Biochemist: The target is phage tail assembly chaperone G from Clostridium cadaveris: MKITINNKEYKSVKMTRKYYKIYMEAFKQLENKEMYEDDDLDLMIKILVKLYDNNFTEDDINNELSVYEIVYNFMMLQENELLELNKKIEKAQKAFQKSKQ

The starting nanobody is: QVKLEESGGGSVQTGGSLRLTCAASGRTLKFYNVGWFRQAPGKEREFVSGINIEGRPTGYADSVKGRFTISRDNAKNTVDLQMNSLKPEDTAIYYCAAALLGADIRNPADVDYWGQGTQVTVSS

Computed backbone of the complex, before any changes:
């Protein structure tokens, strides 16, 4: 997954089981909320810094991203893994079909 | 940034008690699992005790079980280690550690922040 901060692009870490556990424990703290409070945004920011291997800081996010961008990038960490899996499945299916020609 | 400061260290005789406090400044510990590590001269840093974000102890080293009690107070932004029945083998520098929720506080590589350490000396 990629995030742009101050015109620089960063790539997220591989979502290993270790990082997935960190993300999902944070997601559980945020479940069933109708409105995100300041502490909820603080948690999302901490997760973003961690899952981008500390290549930017909390201050970078606080100064450069909108609240919407913070929430969007946090939520998309999970969705990106599903999208990448689907791309790999489609590639394998296409290669299999070619081998039968 | 989270800055961790340990206090409550010092010298005590065998059988004595000390209470260590880890205080965070600037930022809340609310989303951090917190632990205590210690390092005796000539030895590697070892896990002593941990506590999760919900205030439940996550473990104690076998050598301190039954003698040490970890607790946290999010309103004060502190984590305490009550150390009773102290032995000379407990002599070490004690370090506070914080790891983001979901990370393994027992593993030093997963710790996000370390305190500066506080000396505990237990004399015979």
């Amino acid at each position: 997954m990629k995030i742009t901060i101050n015109n620089k692009e960063y790539k997220s870490v591989k979502m290993t089981r270790k990082y997935y556990k960190i993300y999902m424990e944070a997601f559980k703290q945020l479940e069933n909320k109708e409105m995100y409070e300041d502490d909820d945004l603080d948690l999302m920011i901490k997760i973003l810094v961690k899952l981008y291997d500390n290549n930017f800081t909390e201050d970078d996010i606080n100064n450069e991203l909108s609240v919407y961008e913070i929430v969007y990038n946090f939520m998309m960490l999970q969705e990106n893994e599903l999208l990448e899996l689907n791309k790999k499945i489609e590639k394998a299916q296409k290669a299999f079909q070619k081998s039968k020609q | 940034q989270v800055k961790l400061e340990e206090s409550g260290g010092g010298s005590v005789q065998t059988g004595g008690s000390l209470r260590l406090t880890c205080a965070a400044s600037g930022r809340t510990l609310k989303f951090y699992n917190v632990g205590w590590f210690r390092q005796a001269p000539g030895k590697e840093r070892e896990f002593v005790s941990g506590i999760n974000i919900e205030g439940r102890p996550t473990g104690y080293a076998d050598s301190v079980k039954g003698r040490f009690t970890i607790s946290r107070d999010n309103a004060k932004n502190t984590v305490d280690l009550q150390m009773n029945s102290l032995k000379p083998e407990d002599t070490a520098i004690y370090y506070c550690a914080a790891a983001l929720l979901g990370a393994d506080i027992r593993n030093p590589a997963d710790v996000d922040y370390w305190g500066q350490g506080t000396q505990v000396t237990v004399s015979s």

Structural biologist: However plausible they look, the structures and binding effects here are predicted, not measured.

Biochemist: The first round edits the binder's CDR3, L to D at position 100 and L to W at 101. What happens?

Structural biologist: L100 rests against target K46, I47 and K50, and L101 against target E25, A26 and L43. Predicted binding is far weaker than for the starting design, our reference. No reliable pose emerges. Burying a charge or crowding in a large ring could each be responsible.

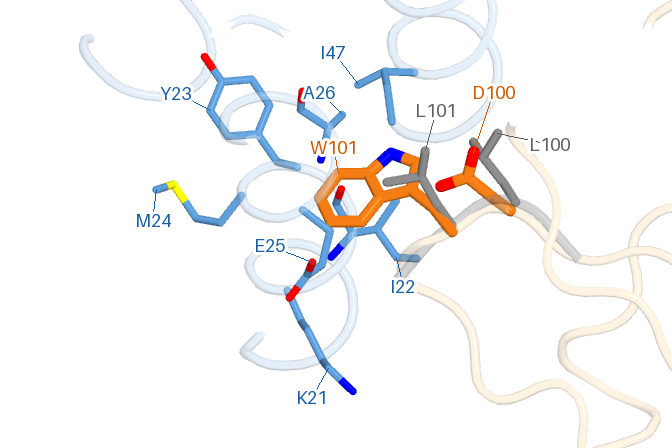
Edits L to D at 100 and L to W at 101 are overlaid on the reference pose near target E25, A26 and I47, with old side chains gray, new ones orange and target residues blue. Dashes in these pictures mark polar contacts in a single prediction; the text counts only contacts that most of the models share.

Biochemist: What about L to I at position 101, with A to E at 103?

Structural biologist: L101 touches target E25, A26 and L43, and A103 touches target I22. This variant is predicted to bind better and becomes the reference. I101 trades target L43 for Q29, while E103 keeps target I22 and adds a salt bridge to K50. In CDR1, R27 gains contacts with target D38 and D42, and T28 with D39. The longer reach at 103 may help, though neither edit is isolated.

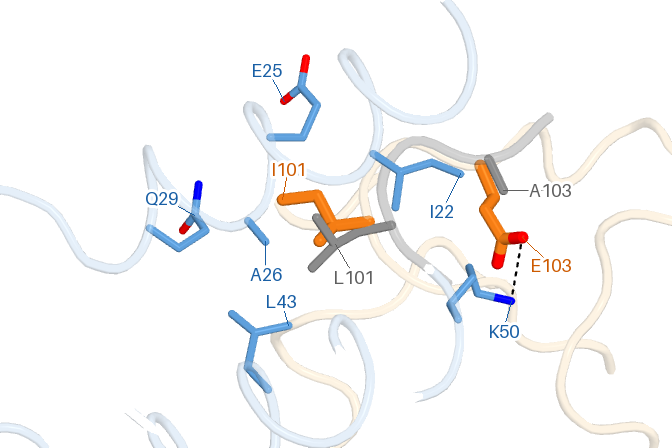
Edits L to I at 101 and A to E at 103 appear with target I22, E25, A26, Q29 and K50.

Biochemist: And I to L at position 53, in CDR2, with L to F at 100?

Structural biologist: I53 leans on target Q29, and L100 on target K46, I47 and K50. The pair scores far below the reference. L53 only grazes Q29, F100 adds target L43, and binder K30 approaches the like-charged target K33. Despite a new salt bridge elsewhere, several contacts disappear, suggesting a disturbed fit.

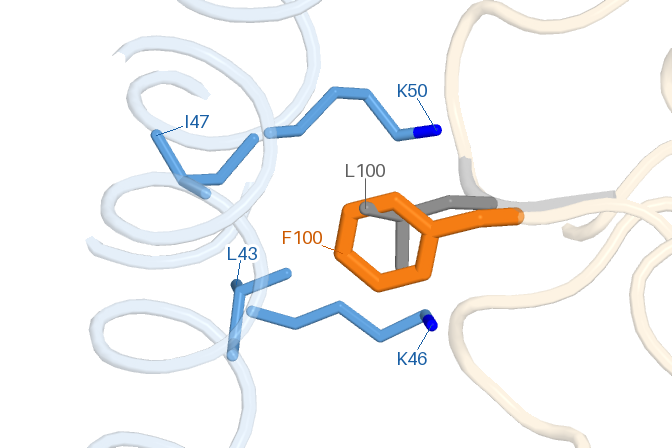
The L to F edit at 100 is shown with target L43, K46, I47 and K50.

Biochemist: How about F to N at position 31 and D to T at 110?

Structural biologist: F31, in CDR1, covers target Q29, D39 and L43, while D110, in CDR3, pairs with target K18. The modelled interface deteriorates sharply. N31 retains only L43, and T110 has no lasting contact. Losing the ring's surface and losing the charge pair could both matter.

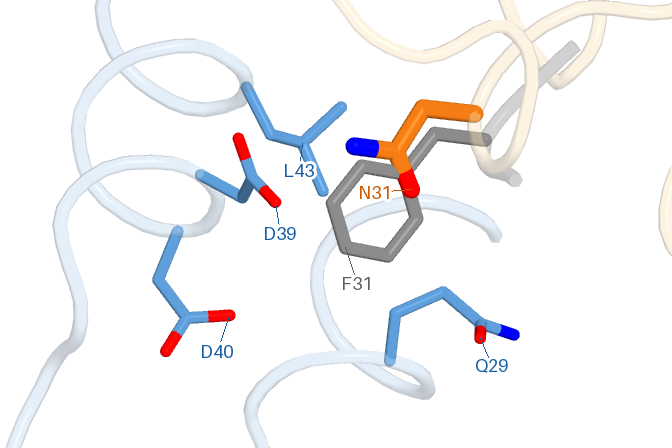
The F to N edit at 31 appears beside target Q29, D39 and L43.

Biochemist: What comes of F to Y at position 31 and L to Y at 100?

Structural biologist: F31 lies on target Q29, D39 and L43, and L100 on target K46, I47 and K50. This is expected to be a weaker binder. Y31 adds a hydrogen bond to target D40, and Y100 one to the backbone of target I22. However, Y100 leaves K46, and binder I53 and I101 lose target Q29 and A26 respectively, so the new bonds may come at the expense of packing.

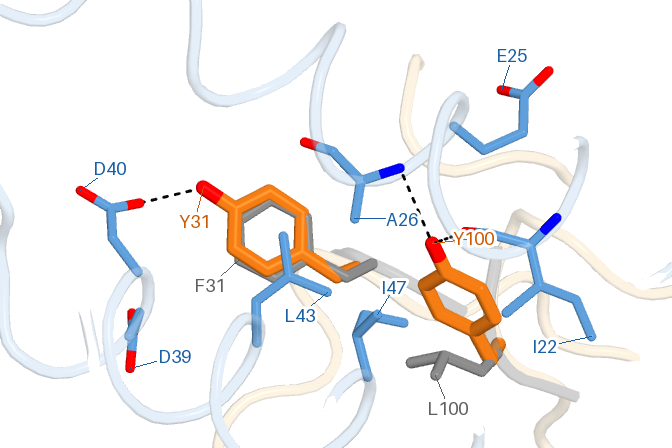
Edits F to Y at 31 and L to Y at 100 are drawn with target I22, D39, D40 and L43.

Biochemist: Suppose F to Y at position 31 comes with E to L at 103?

Structural biologist: F31 has those same neighbors, and E103 touches target I22 and pairs with K50. Predicted binding is essentially unchanged, so the reference stays. Y31 again bonds to target D40, and L103 touches both I22 and K50 without a salt bridge. Unless the edits offset each other, that bridge seems dispensable, and Y100 looks the likelier problem in the previous round.

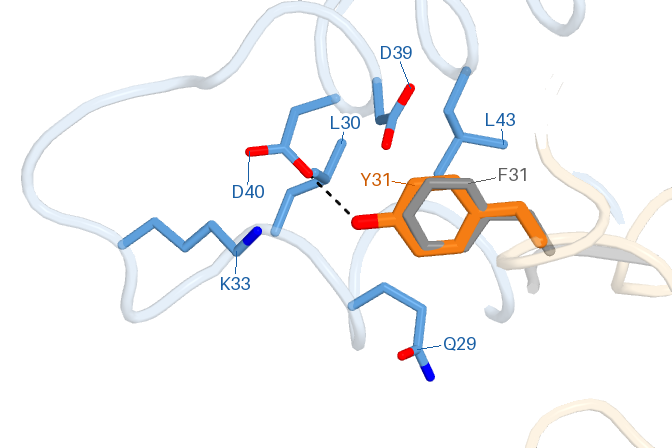
The F to Y edit at 31 is shown near target Q29, D39, D40 and L43.

Biochemist: What about L to R at position 100 and Y to F at 113?

Structural biologist: L100 sits against target K46, I47 and K50, whereas Y113, also in CDR3, just brushes target K46 and E58. The variant is predicted to bind much worse, with no dependable placement. Repulsion between arginine and the target lysines is a plausible cause.

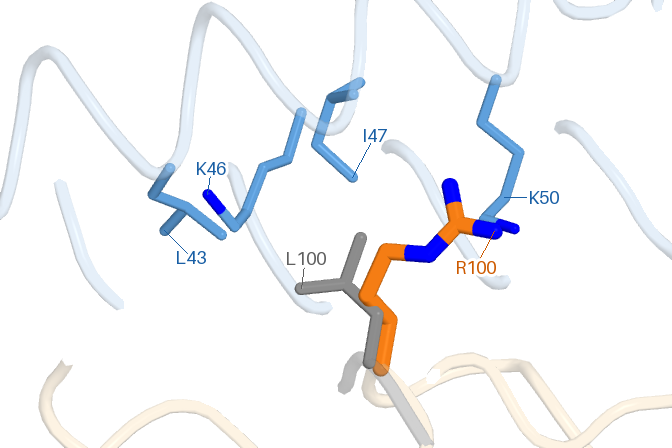
The L to R edit at 100 is overlaid on the reference pose beside target K46, I47 and K50.

Biochemist: In CDR1, what do T to L at position 28 and Y to H at 32 do?

Structural biologist: T28 contacts target D39, and Y32 lies against target K46. The design scores below the reference. H32 keeps K46, but L28 finds no stable partner, and packing slips between binder R27 and target D42, and between binder I53 and target Q29. The loop probably sits less snugly.

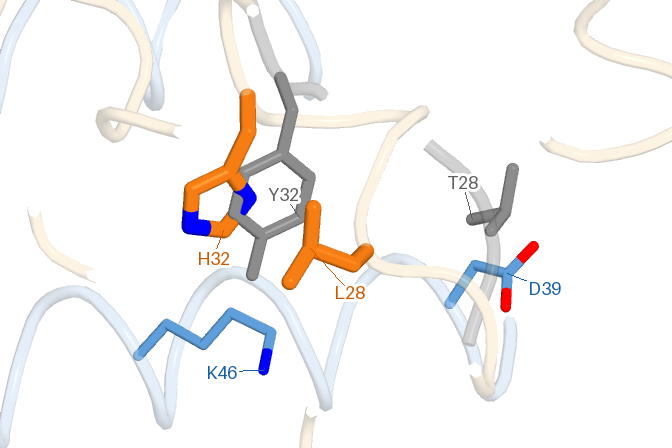
Edits T to L at 28 and Y to H at 32 appear with target D39 and K46.

Biochemist: And in CDR3, G to T at position 102 with D to N at 112?

Structural biologist: G102 skims target K21, I22 and E25, and D112 forms a salt bridge with target K50. Predicted binding is much weaker, and the pose is uncertain. Threonine may not fit where glycine does, and asparagine lacks the charge that complements lysine.

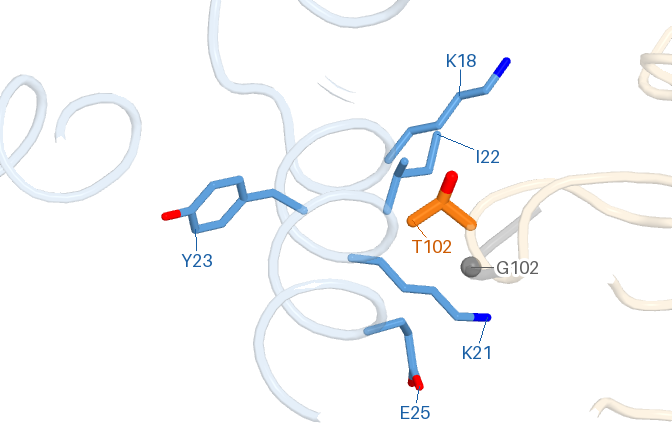
The G to T edit at 102 is laid onto the reference pose near target K21, I22 and E25.

Biochemist: How does R to P at position 27 fare with L to E at 100?

Structural biologist: R27 pairs with target D38 and D42, while L100 meets target K46, I47 and K50. This is expected to be a far weaker binder, and it has no convincing pose. Proline removes a positive charge and constrains the backbone. Glutamate might seem suited to the lysines, but position 100 probably uses their hydrocarbon stems.

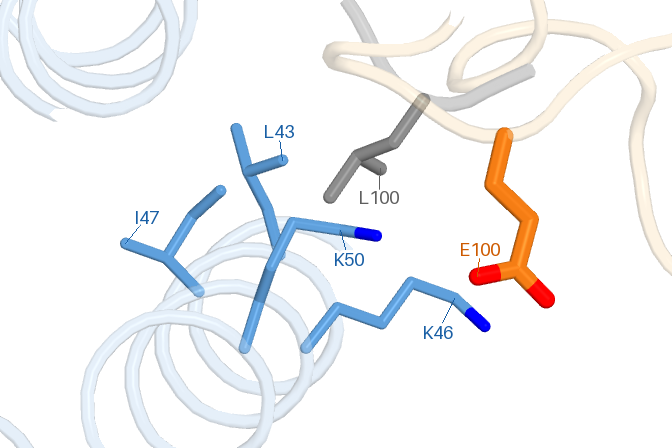
The L to E edit at 100 is drawn with target L43, K46, I47 and K50.

Biochemist: What follows from E to F at position 103 and I to V at 105?

Structural biologist: E103 touches target I22 and bridges to K50; I105, further along CDR3, has no regular target partner. The modelled interface improves, and both edits enter the reference. F103 lies against I22 and K50, while V105 still makes no lasting contact. The ring may cover that nonpolar surface better, though valine could contribute indirectly.

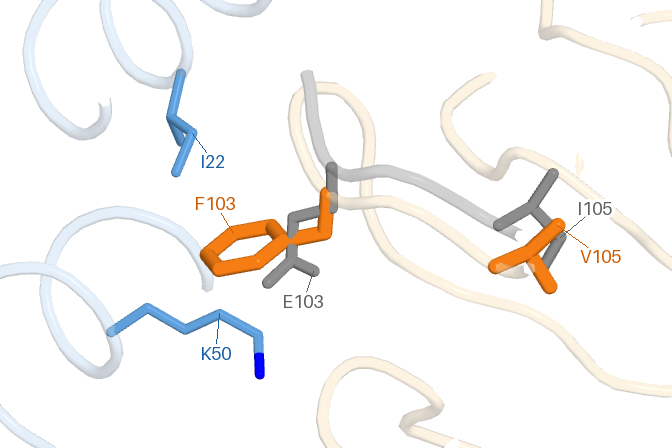
Edits E to F at 103 and I to V at 105 are shown with target I22 and K50.

Biochemist: What about Y to V at position 32 and G to N at 102?

Structural biologist: Y32 rests on target K46, and the backbone of G102 now hydrogen-bonds to target E25. The variant scores far below the reference and cannot be placed reliably. Valine may be too short to reach K46, and a side chain at 102 may obstruct the backbone's close approach.

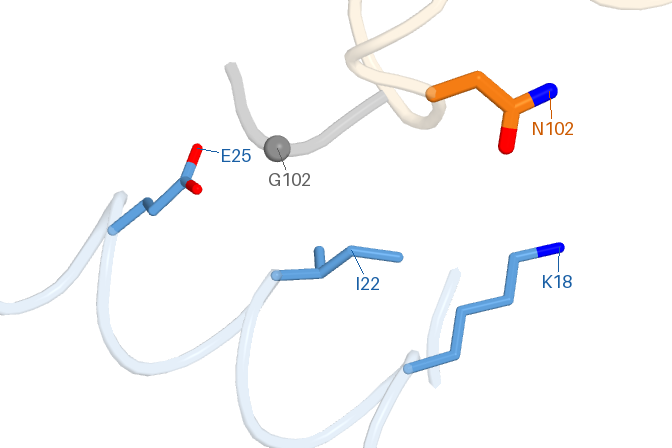
The G to N edit at 102 is overlaid on the reference pose by target K18, I22 and E25.

Biochemist: And R to K at position 27 with L to I at 100?

Structural biologist: R27 now pairs with target D38, D39 and D42, and L100 still meets target K46, I47 and K50. Predicted binding is about level, so neither edit is kept. K27 holds D38 and D42, and I100 adds target L43. Target K46 loses binder Y32 but gains a hydrogen bond from binder Y113. Preserving the positive charge and the aliphatic side chain apparently suffices.

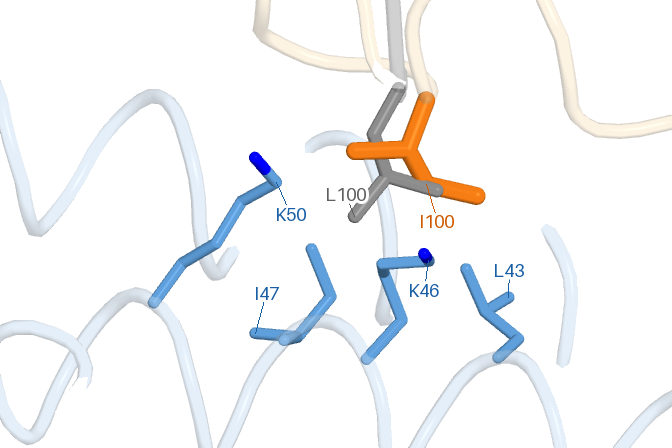
The L to I edit at 100 appears among target L43, K46, I47 and K50.

Biochemist: What happens with L to F at position 29 and D to E at 110?

Structural biologist: In this reference, neither L29, in CDR1, nor D110 consistently touches the target. The variant is expected to be a stronger binder and becomes the reference. E110 forms a salt bridge with target K18, plausibly through its extra length. F29 has no steady contact, but nearby T28 shifts from target D39 to D42 and K46, and binder Y32 gains a hydrogen bond to K46. Some other CDR1 packing is lost. Either edit could contribute.

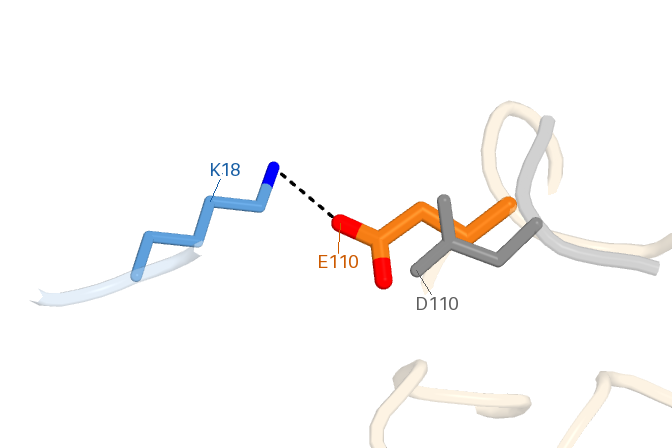
The D to E edit at 110 is shown with target K18.

Biochemist: How about Y to F at position 32 and D to N at 112?

Structural biologist: Y32 lies along target K46 and hydrogen-bonds to it, while D112 pairs with target K50. The modelled interface deteriorates greatly. F32 keeps the packing without the bond, and N112 hardly reaches K50. With shapes so similar, the lost polar interactions are the likely cause, in unknown proportions.

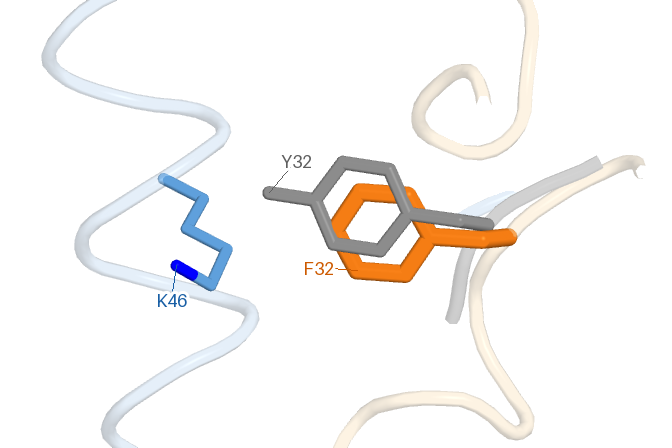
The Y to F edit at 32 appears beside target K46.

Biochemist: And I to T at position 101 with F to I at 103?

Structural biologist: I101 spans target E25, A26 and Q29, and F103 covers target I22 and K50. This design is predicted to bind far worse. T101 retains only E25, while I103 keeps both partners. Smaller, polar threonine probably covers the helix poorly, though losing the ring may also count.

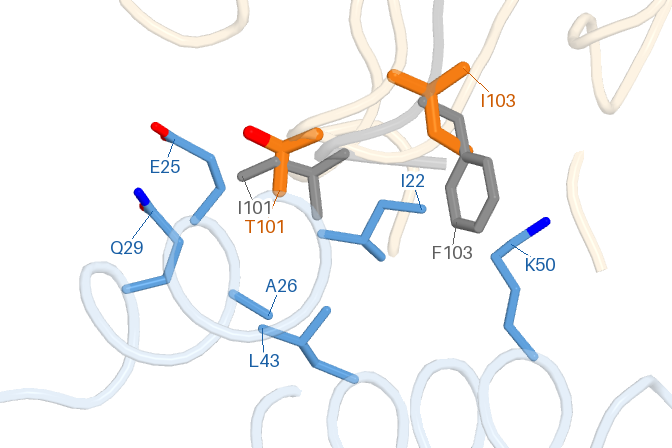
Edits I to T at 101 and F to I at 103 are drawn with target I22, E25, A26, Q29 and K50.

Biochemist: Which design comes out best overall?

Structural biologist: The reference from round fourteen, carrying F29, I101, F103, V105 and E110. Its predicted binding is far stronger than the starting design's, and its interface is modelled with confidence. Its sequence is: QVKLEESGGGSVQTGGSLRLTCAASGRTFKFYNVGWFRQAPGKEREFVSGINIEGRPTGYADSVKGRFTISRDNAKNTVDLQMNSLKPEDTAIYYCAAALIGFDVRNPAEVDYWGQGTQVTVSS

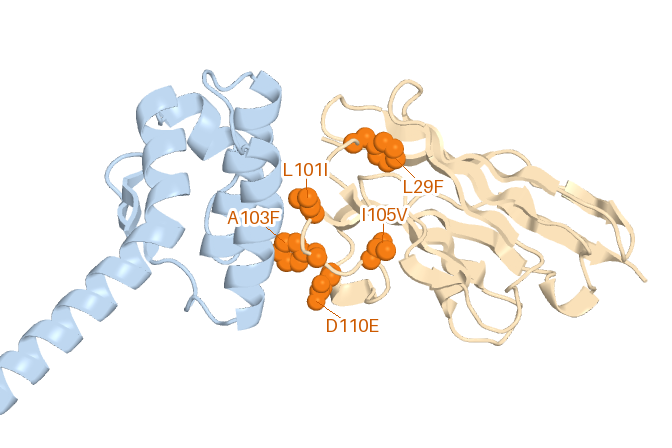
The whole final complex shows the target in pale blue and the binder in pale orange, with side chains that differ from the start as orange spheres.

Biochemist: So what does this target want from a binder?

Structural biologist: The predictions favor nonpolar side chains against its helices: leucine or isoleucine at binder position 100, isoleucine at 101, phenylalanine at 103 and an aromatic ring at 31. Around these, they favor complementary charges, with binder R27 and K30 facing target D39 and D42, and binder E110 and D112 meeting target K18 and K50. Binder Y32 offers target K46 both a ring and a hydroxyl.

Because the edits come in pairs, individual preferences remain inferences. Still, the predictions argue against charges or rings at binder position 100, replacing glycine at 102, small polar residues at 31 or 101, giving up tyrosine at 32, and neutralizing 112.